# What does an acidic face ask of a small helical binder?

Picture the surface that the binder covers: one flank of a target helix rich in acidic side chains, the loop that follows it, and the edge of a nearby strand. Glutamates and aspartates dominate, with a few nonpolar and aromatic side chains among them. The target is a ferroxidase from Malassezia, possibly just one domain of it. The binder is a minibinder of 69 residues, built from helices. Every structure here is modelled, and every verdict on binding is computed from those models; nothing has been measured.

Target sequence: MGVAPRSRHMVPARAAHTTPVWAKGAAFSTPTYRAGELRMVDYHRMIDHSLDTLTSQLEELMETQDIDALEEKAPQGSEEGEWDVEYATGVINVRLGSYGTYVINKQPPTQQLWLSSPTSGPKRFDYDTDKGVWFTYRDGELFLFHELLSRELSAVFDTPLSLHL

Starting binder sequence: VKFTKEENLMLFRLKRSMGYLVRRGEATREVLEGLARRSAKDYGPRVREAAREAAEKYVQFAEAERAAQ

Predicted starting complex, target first:
Amino acid sequence: MGVAPRSRHMVPARAAHTTPVWAKGAAFSTPTYRAGELRMVDYHRMIDHSLDTLTSQLEELMETQDIDALEEKAPQGSEEGEWDVEYATGVINVRLGSYGTYVINKQPPTQQLWLSSPTSGPKRFDYDTDKGVWFTYRDGELFLFHELLSRELSAVFDTPLSLHL
Amino acid sequence: VKFTKEENLMLFRLKRSMGYLVRRGEATREVLEGLARRSAKDYGPRVREAAREAAEKYVQFAEAERAAQ
């Protein structure tokens, strides 16, 4: 908070073929996200750091939560299972017992981050190098990976979470 | 299998340490089994078994990482 007002000049993002500044302020409260081009070595460095950072947060989360209480709240008919976080060979497996399993992995051929969510299904995210986030559009709707995962896991762990990568 | 919060914490930290060793190429069966045994030595038999099982899983991860290079 306490951020200075909008920059001293509001420059249109892309004057040649993009929406004028006044139209952006009126029509869009959400920034436009674009996949950046990455050298493959930069993709690997970034995605590996992102997955490592996420794994550490998930490990700490599981270490501090009352898993027995969470299983008591789980939807009826769900199968109990292991609670575990494993990260190897570019893949994170997050087992949440009766709540299901998240799989998050790197996908070098498309320079993406892939998510398999037991709640919202599969999504494939591109990286916006200017904004520093993983994003995707599905049926015109924007998803930021960290917001989506934070929202879903907040429901699982019954507490507000703000994951970062 | 249900473990106490303290037991779960030790097991999670053990797995984190083993994963780090695998990713650095420093994990052998001897190293991982030793780490598991030392980490679990003051715990009951079910916790010690869980630690040993984790070591075996991470040995398999290490083999997969070597095959992928």

How does the starting design meet this surface? In the model, binder helix 1 does much of the work. Its Leu9 packs against target Glu63, Phe12 against Met62, and Arg16 against Glu59, with a salt bridge as well. Lys15 pairs with Asp84, while Arg23 pairs with Asp52 and packs on Tyr87. From helix 3, Lys57 pairs with Glu86 but lies near the like-charged Arg95, Phe61 packs on Glu86 and Ala88, and Glu65 hydrogen-bonds to the backbone of Thr89.

Each design below edits the parent, meaning the best design so far. Before reading each answer, make a guess.

## Lys2Arg/Arg13Ile

What happens when a charged residue in helix 1 turns greasy? Arg13 only grazes target Glu63, and Lys2, in the loop before the helix, has no lasting contact. The edits are Lys2Arg, which keeps the charge, and Arg13Ile, which removes it.

Prediction: this design ranks far lower than the parent, which stays. The model finds no trustworthy placement, so there are no new contacts to read. Losing a positive charge near Glu63 may contribute, but the two edits are not separated.

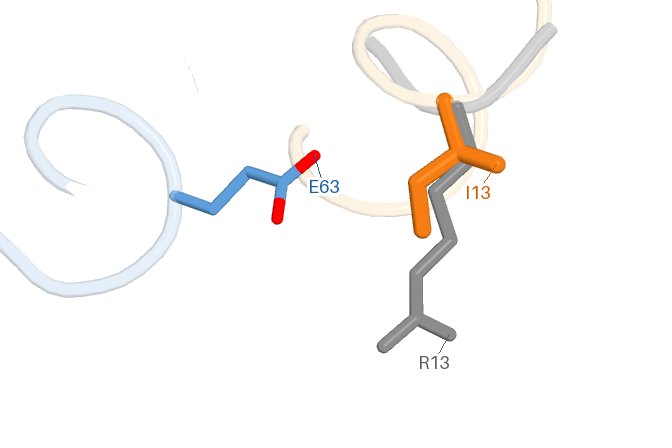
Close-up of Arg13Ile laid onto the earlier design's pose, with the old side chain in gray, the new one in orange and target Glu63 in blue. Only one of the repeated predictions is pictured each time, with dashes for its possible hydrogen bonds; some don't hold up in repeat predictions, and the text doesn't count them.

## Phe12Leu

Does a flat aromatic ring or a smaller branched chain suit target Met62 better? Phe12, in helix 1, packs on that methionine. The edit is Phe12Leu.

Prediction: the edited design is expected to be a stronger binder, and it becomes the parent. Leu12 keeps Met62 and adds packing against Asp84. Elsewhere, binder Lys5 gains a salt bridge with Asp66, and Arg16 now packs on Glu63 too. The smaller nonpolar side chain probably fits this spot more easily.

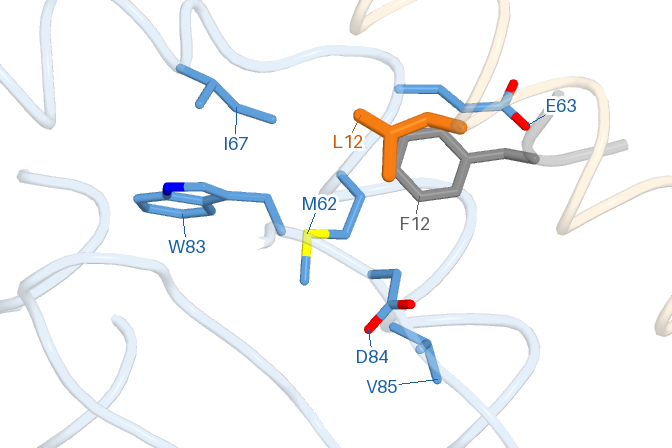
Close-up of Phe12Leu with target residues Met62, Glu63, Ile67, Trp83, Asp84 and Val85.

## Lys15His

Can histidine stand in for lysine opposite an aspartate? Lys15, in helix 1, packs on target Asp84 and forms a salt bridge with it. The edit is Lys15His.

Prediction: binding is reduced, and the parent stays. The binder settles in a different pose, where His15 packs on Ser154, Ala155 and Asp158 and hydrogen-bonds to Asp158 and to the backbone of Ser154. Histidine is shorter and often uncharged, so it is likely a poorer partner for Asp84.

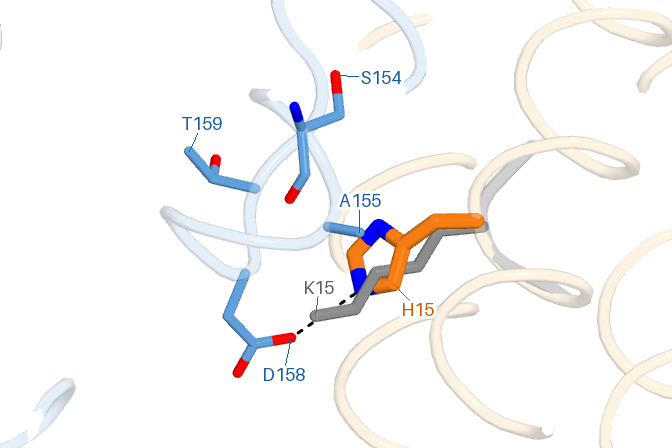
Close-up of Lys15His, the old binder laid onto the new pose, with target residues Ser154, Ala155, Asp158 and Thr159.

## Lys5Gln

How much does a single charge matter near the start of helix 1? Lys5 holds a salt bridge with target Asp66, in the loop after the acidic helix. The edit, Lys5Gln, keeps a polar side chain but gives up the charge.

Prediction: the design comes out behind the parent, which is kept. Gln5 makes only slight contact with Gln65, Asp66 and Asp68. A neutral side chain cannot replace the salt bridge, which plausibly explains the drop.

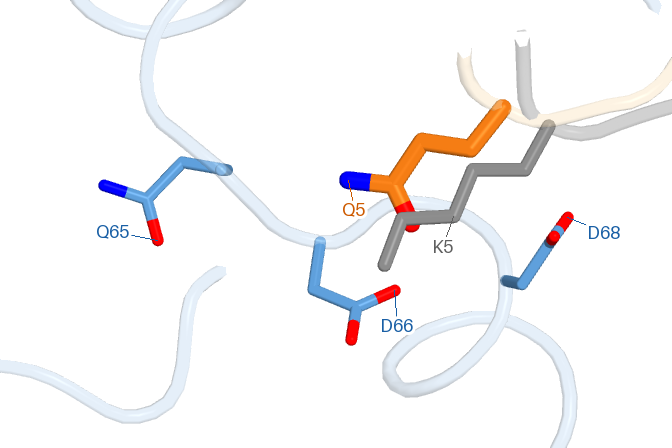
Close-up of Lys5Gln with target residues Gln65, Asp66 and Asp68.

## Arg23Lys

If the charge stays the same, does the choice between arginine and lysine matter? Arg23, toward the far end of helix 1, forms salt bridges with target Asp52 and Glu59 and packs on Tyr87. The edit is Arg23Lys.

Prediction: this is expected to be a weaker binder, so the parent remains. Lys23 holds on to Asp52 but loses Glu59 and Tyr87, and the packing of binder Arg16 on Glu63 goes as well. Arginine's larger charged group probably serves several partners better than lysine's does.

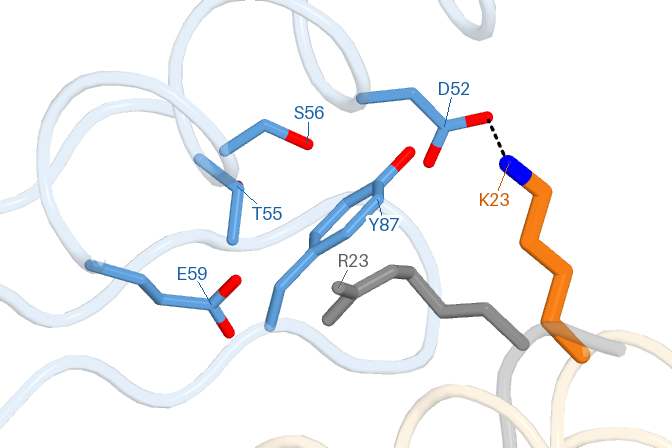
Close-up of Arg23Lys with target residues Asp52, Thr55, Ser56, Glu59 and Tyr87.

## Arg16Met

What does methionine offer a cluster of glutamates? Arg16, in the middle of helix 1, packs on target Glu59, Glu60 and Glu63 and forms salt bridges with Glu59 and Glu63. The edit is Arg16Met.

Prediction: the design ranks lower, and the parent holds its place. The modelled pose shifts, leaving Met16 against Thr119, Glu152 and Ala155. The likely reason is that methionine can neither pair with the glutamates by charge nor hydrogen-bond well to them.

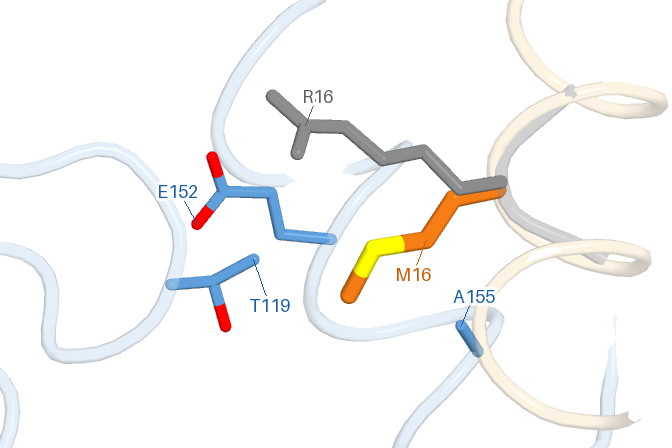
Close-up of Arg16Met, the old binder laid onto the new pose, with target residues Thr119, Glu152 and Ala155.

## Leu9Gln/Arg38Glu/Phe61Ile

Three edits arrive together; can the interface absorb them? Leu9, in helix 1, packs on target Glu63. Phe61, in helix 3, packs on Glu86 and Ala88. Arg38, in helix 2, has no lasting contact. The edits are Leu9Gln, Arg38Glu and Phe61Ile.

Prediction: the design falls far behind the parent, which does not change. No reliable pose emerges, so the new side chains cannot be assigned contacts. With polarity, charge and shape all changed at once, the result cannot be pinned on any one edit.

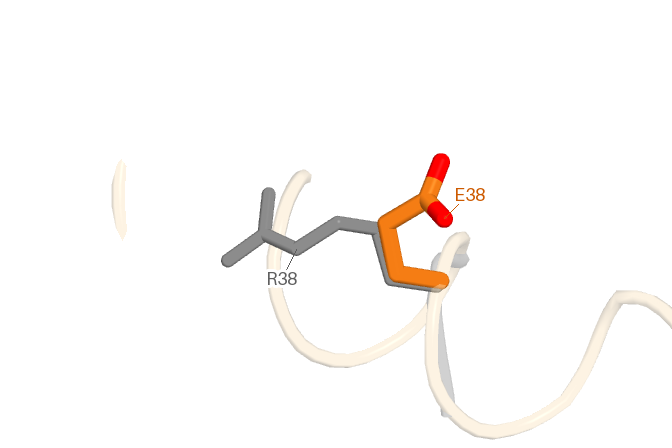
Close-up of Arg38Glu laid onto the earlier design's pose, with no target residue near enough to be drawn.

## Arg13Leu

Position 13 returns, this time alone. What if Arg13, which packs on target Glu63 in the parent, becomes leucine? The edit is Arg13Leu.

Prediction: binding is greatly reduced, and the parent stays. Again the model offers no dependable pose. Here no second edit clouds the picture: replacing Arg13 is enough for the loss. Leucine has no charge to offer Glu63, which may be the reason.

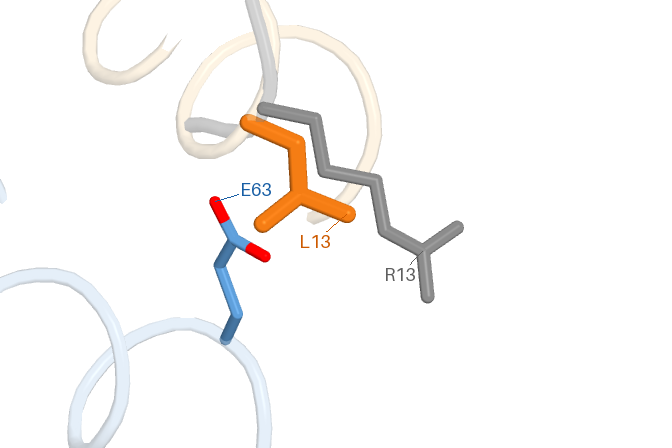
Close-up of Arg13Leu laid onto the earlier design's pose, with target Glu63.

## Leu12His/Lys15Arg/Arg16His

What if three neighbors in the heart of helix 1 change together? Leu12 packs on target Met62 and Asp84, Lys15 pairs with Asp84, and Arg16 pairs with Glu59 and Glu63 while also packing on Glu60. The edits are Leu12His, Lys15Arg and Arg16His.

Prediction: this is expected to be a far weaker binder than the parent, which is retained. No firm pose remains to show new contacts. Lys15Arg keeps its charge while the other two edits change the chemistry more sharply, but the design cannot say which edit does the harm.

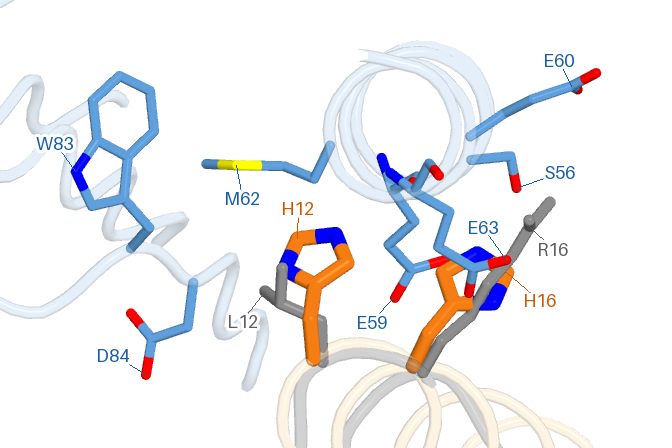
Close-up of Arg16His and Leu12His laid onto the earlier design's pose, with target residues Ser56, Glu59, Glu60, Met62, Glu63, Trp83 and Asp84.

## Glu33Tyr

Can an edit matter where the binder does not touch the target? Glu33, in helix 2, has no lasting contact. The edit, Glu33Tyr, swaps a negative charge for an aromatic ring.

Prediction: the design comes out ahead and becomes the parent. Tyr33 makes no steady contact with the target either, so the contacts do not explain the gain.

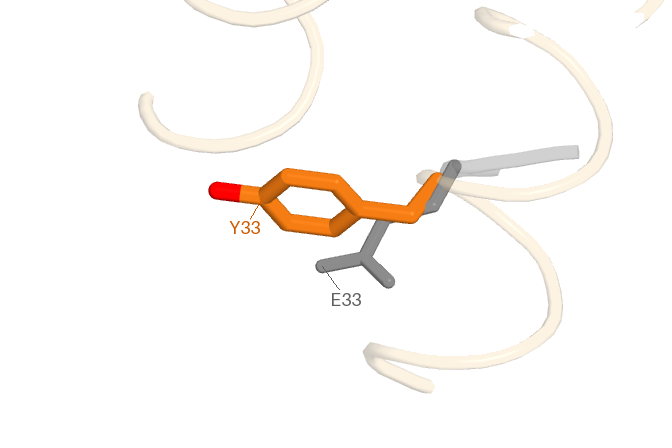
Close-up of Glu33Tyr, with no target residue near enough to be drawn.

## Leu9Glu/Arg16Lys/Lys57Gln

How does an acidic face respond when the binder's own charges are rearranged? Leu9 packs on target Glu63, and Arg16 forms salt bridges with Glu59, Glu60 and Glu63. In helix 3, Lys57 pairs with Glu86 near Arg95. The edits are Leu9Glu, Arg16Lys and Lys57Gln.

Prediction: the design ranks far lower, leaving the parent in place. The model gives no secure pose. Glutamate at position 9 would bring like charge toward Glu63, a possible contributor, but the three edits remain tangled.

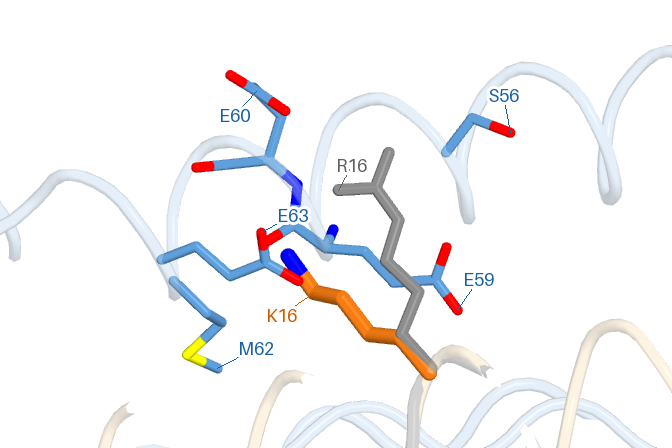
Close-up of Arg16Lys laid onto the earlier design's pose, with target residues Ser56, Glu59, Glu60, Met62 and Glu63.

## Tyr58Lys

Is a residue with only light contact free to change? Tyr58, in helix 3, touches target Val85 and Glu86 slightly. The edit is Tyr58Lys.

Prediction: binding drops by a large margin, and the parent is kept. The pose changes, and Lys58 now sits lightly against Thr64 and Gln65. Losing the aromatic ring may matter, though such slight contacts hardly account for so large a fall.

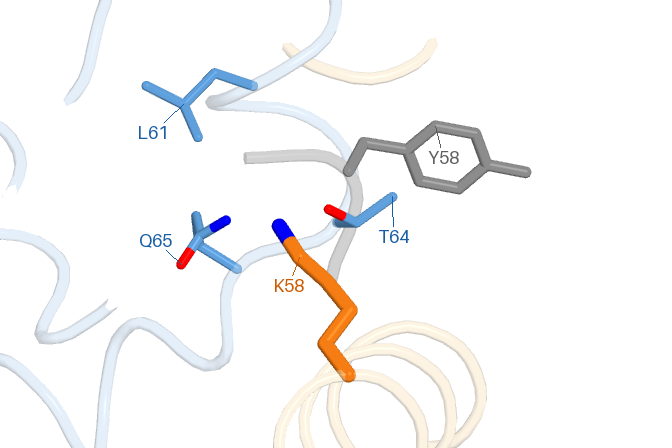
Close-up of Tyr58Lys, the old binder laid onto the new pose, with target residues Leu61, Thr64 and Gln65.

## Asn8Lys/Tyr20Gln

Are there unused places along helix 1? Neither Asn8 nor Tyr20 has a steady contact with the target. The edits are Asn8Lys, which adds a positive charge, and Tyr20Gln, which replaces an aromatic ring with a polar chain.

Prediction: this design is expected to be a stronger binder, and it becomes the parent. Lys8 forms a salt bridge with target Asp68, while Gln20 finds no lasting partner. The new charge pair is a plausible source of the gain, but the edits are not tested apart.

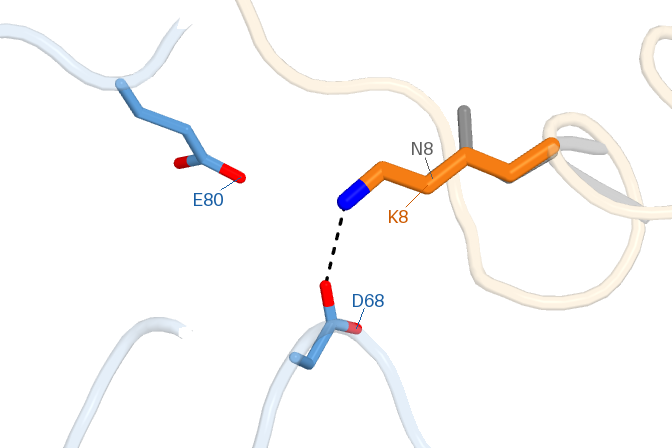
Close-up of Asn8Lys with target residues Asp68 and Glu80.

## Arg13Trp

Might a large aromatic side chain succeed at position 13? Arg13 still packs on target Glu63. The edit is Arg13Trp.

Prediction: the design comes out far behind, and the parent stays. Once more there is no credible pose to inspect. Tryptophan brings size but no positive charge, so the same inference holds as for leucine here.

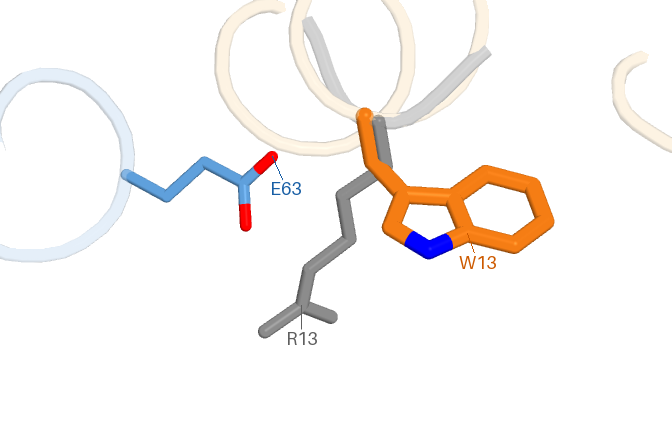
Close-up of Arg13Trp laid onto the earlier design's pose, with target Glu63.

## Arg23Lys, on the newer parent

Does lysine fare differently at position 23 now that the rest of the binder has changed? Arg23 again pairs with target Asp52 and Glu59 and packs on Tyr87. The edit is Arg23Lys.

Prediction: binding is far weaker than the parent's, and the parent remains. Lys23 keeps its packing and salt bridge with Asp52 but loses the other two partners. The charge alone seems not to be enough.

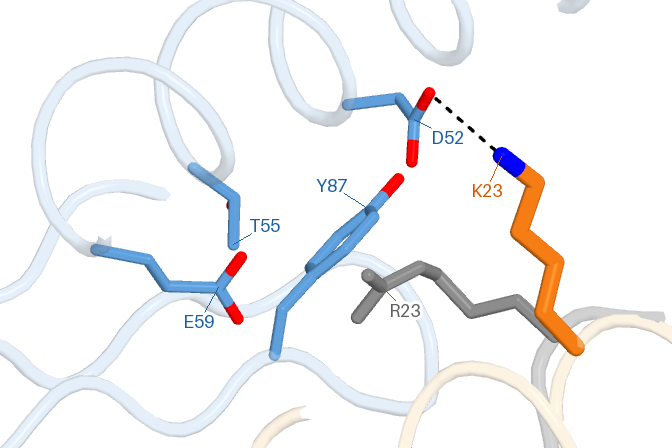
Close-up of Arg23Lys with target residues Asp52, Thr55, Glu59 and Tyr87.

## Tyr58Met

If lysine is a poor swap for Tyr58, would a nonpolar chain do better? Tyr58 rests lightly near target Val85 and Glu86. The edit is Tyr58Met.

Prediction: the design ranks far lower, so the parent is unchanged. Met58 keeps no steady contact, although binder Arg16 gains packing on Glu60. Losing the aromatic ring is again a possible cause, but the contacts explain only part of the fall.

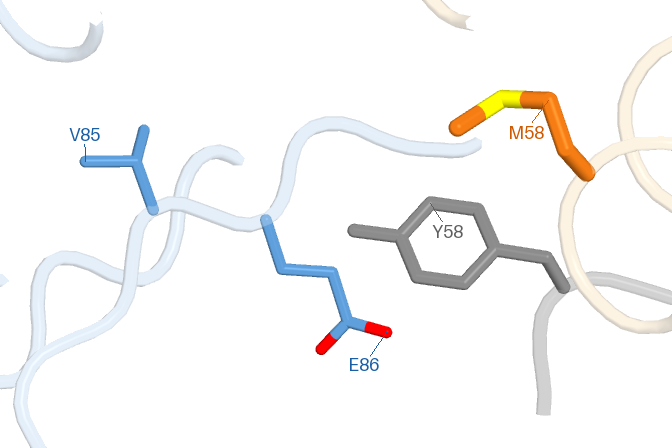
Close-up of Tyr58Met with target residues Val85 and Glu86.

## Leu9Gln/Arg16Asn/Ser39Leu

Could polar, uncharged side chains serve beside the glutamates? Leu9 packs on target Glu63, and Arg16 packs on Glu59 and forms salt bridges with Glu59 and Glu63. Ser39, in helix 2, makes no lasting contact. The edits are Leu9Gln, Arg16Asn and Ser39Leu.

Prediction: binding is improved, and this design becomes the parent. Gln9 hydrogen-bonds to the backbone of Glu63. Asn16 hydrogen-bonds to Glu63 and to the backbone of Glu59, and packs on both residues. Leu39 still touches nothing. Elsewhere, binder Gln20 now hydrogen-bonds to Glu59, and Arg23 packs on Thr55. The new hydrogen bonds may outweigh the lost salt bridges, but no single edit can claim the gain.

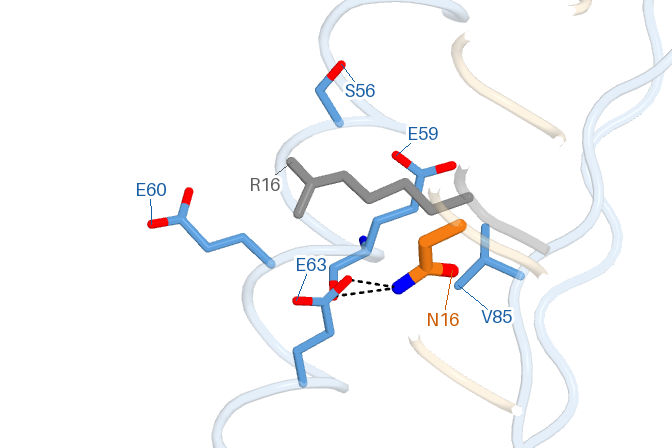
Close-up of Arg16Asn with target residues Ser56, Glu59, Glu60, Glu63 and Val85.

## Leu12Lys

With so many acids nearby, why not add a lysine at position 12? Leu12 packs on target Met62, Glu63 and Asp84. The edit is Leu12Lys.

Prediction: this is expected to be a much weaker binder, and the parent stays. Lys12 still packs on Met62 and hydrogen-bonds to the backbone of Trp83, but it loses the packing on Glu63 and Asp84. A charged side chain is probably a poor match for a spot that relies on nonpolar packing with Met62.

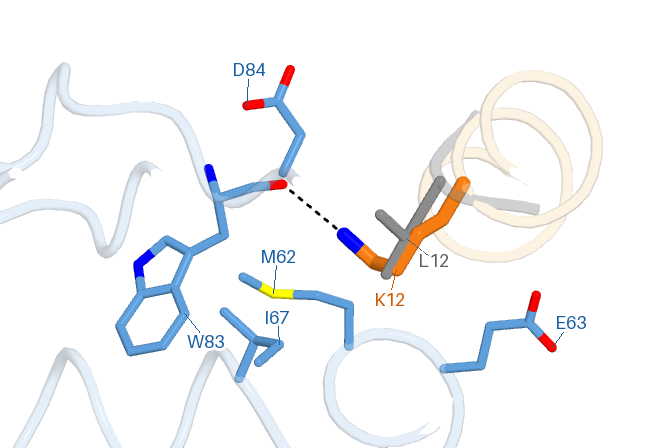
Close-up of Leu12Lys with target residues Met62, Glu63, Ile67, Trp83 and Asp84.

## Ala64Ser

What can one small polar group change? Ala64, in helix 3, just touches target Thr89. The edit is Ala64Ser.

Prediction: the design falls well behind the parent, which stays. Ser64 makes the same slight contact with Thr89, so the contacts give no explanation for so large a loss.

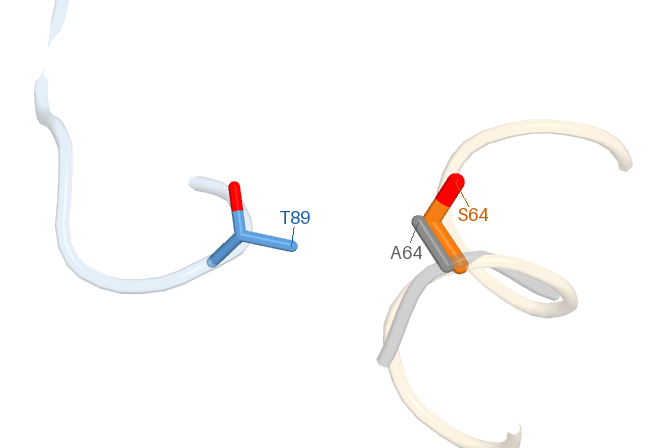
Close-up of Ala64Ser with target Thr89.

## The best design and what this target wants

The best design is the parent that carries Phe12Leu, Glu33Tyr, Asn8Lys/Tyr20Gln and Leu9Gln/Arg16Asn/Ser39Leu. It is predicted to bind far better than the starting design.

Best binder sequence: VKFTKEEKQMLLRLKNSMGQLVRRGEATREVLYGLARRLAKDYGPRVREAAREAAEKYVQFAEAERAAQ

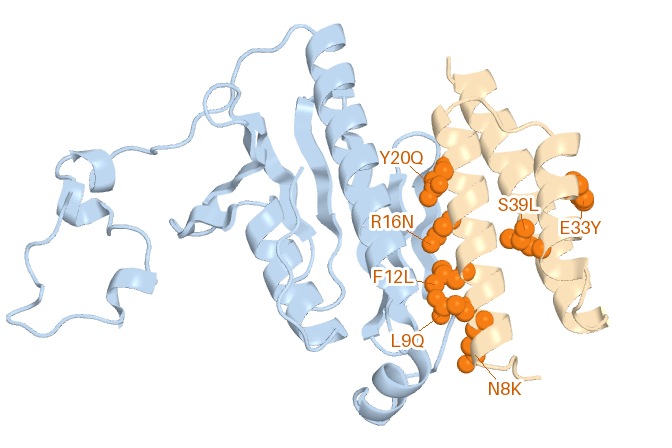
The whole complex, with the target in pale blue, the binder in pale orange and the side chains that differ from the start shown as orange spheres.

What do the predictions favor? Above all, a helix 1 that answers acid with well-placed positive charge. Lys5 pairs with target Asp66, Lys8 with Asp68, and Lys15 with Glu82 and Asp84. Neutral glutamine at 5 and histidine at 15 both rank lower. Arg13 appears to need its charge near Glu63, since leucine and tryptophan each fail alone and isoleucine fails in company. At 23, arginine is favored over lysine, which loses Glu59 and Tyr87.

Charge is not the answer everywhere. Position 12 favors leucine against Met62 over both phenylalanine and lysine. Beside Glu59 and Glu63, polar side chains that can hydrogen-bond look promising: Gln9, Asn16 and Gln20 do so in the best design, though their separate contributions are unknown. Methionine at 16 is predicted to be worse.

On helix 3, Lys57, Phe61 and Glu65 hold Glu86, Ala88 and Thr89 in the model, but their individual worth is untested. Tyr58 and Ala64 are best left alone, even though their light contacts do not fully say why. Tyr33 helps without touching the target, a reminder that contacts are not the whole story.

What should a designer avoid here? The predictions advise against removing positive charge where it meets an acid, placing a charge over Met62, and assuming that a lightly touching residue is free to change.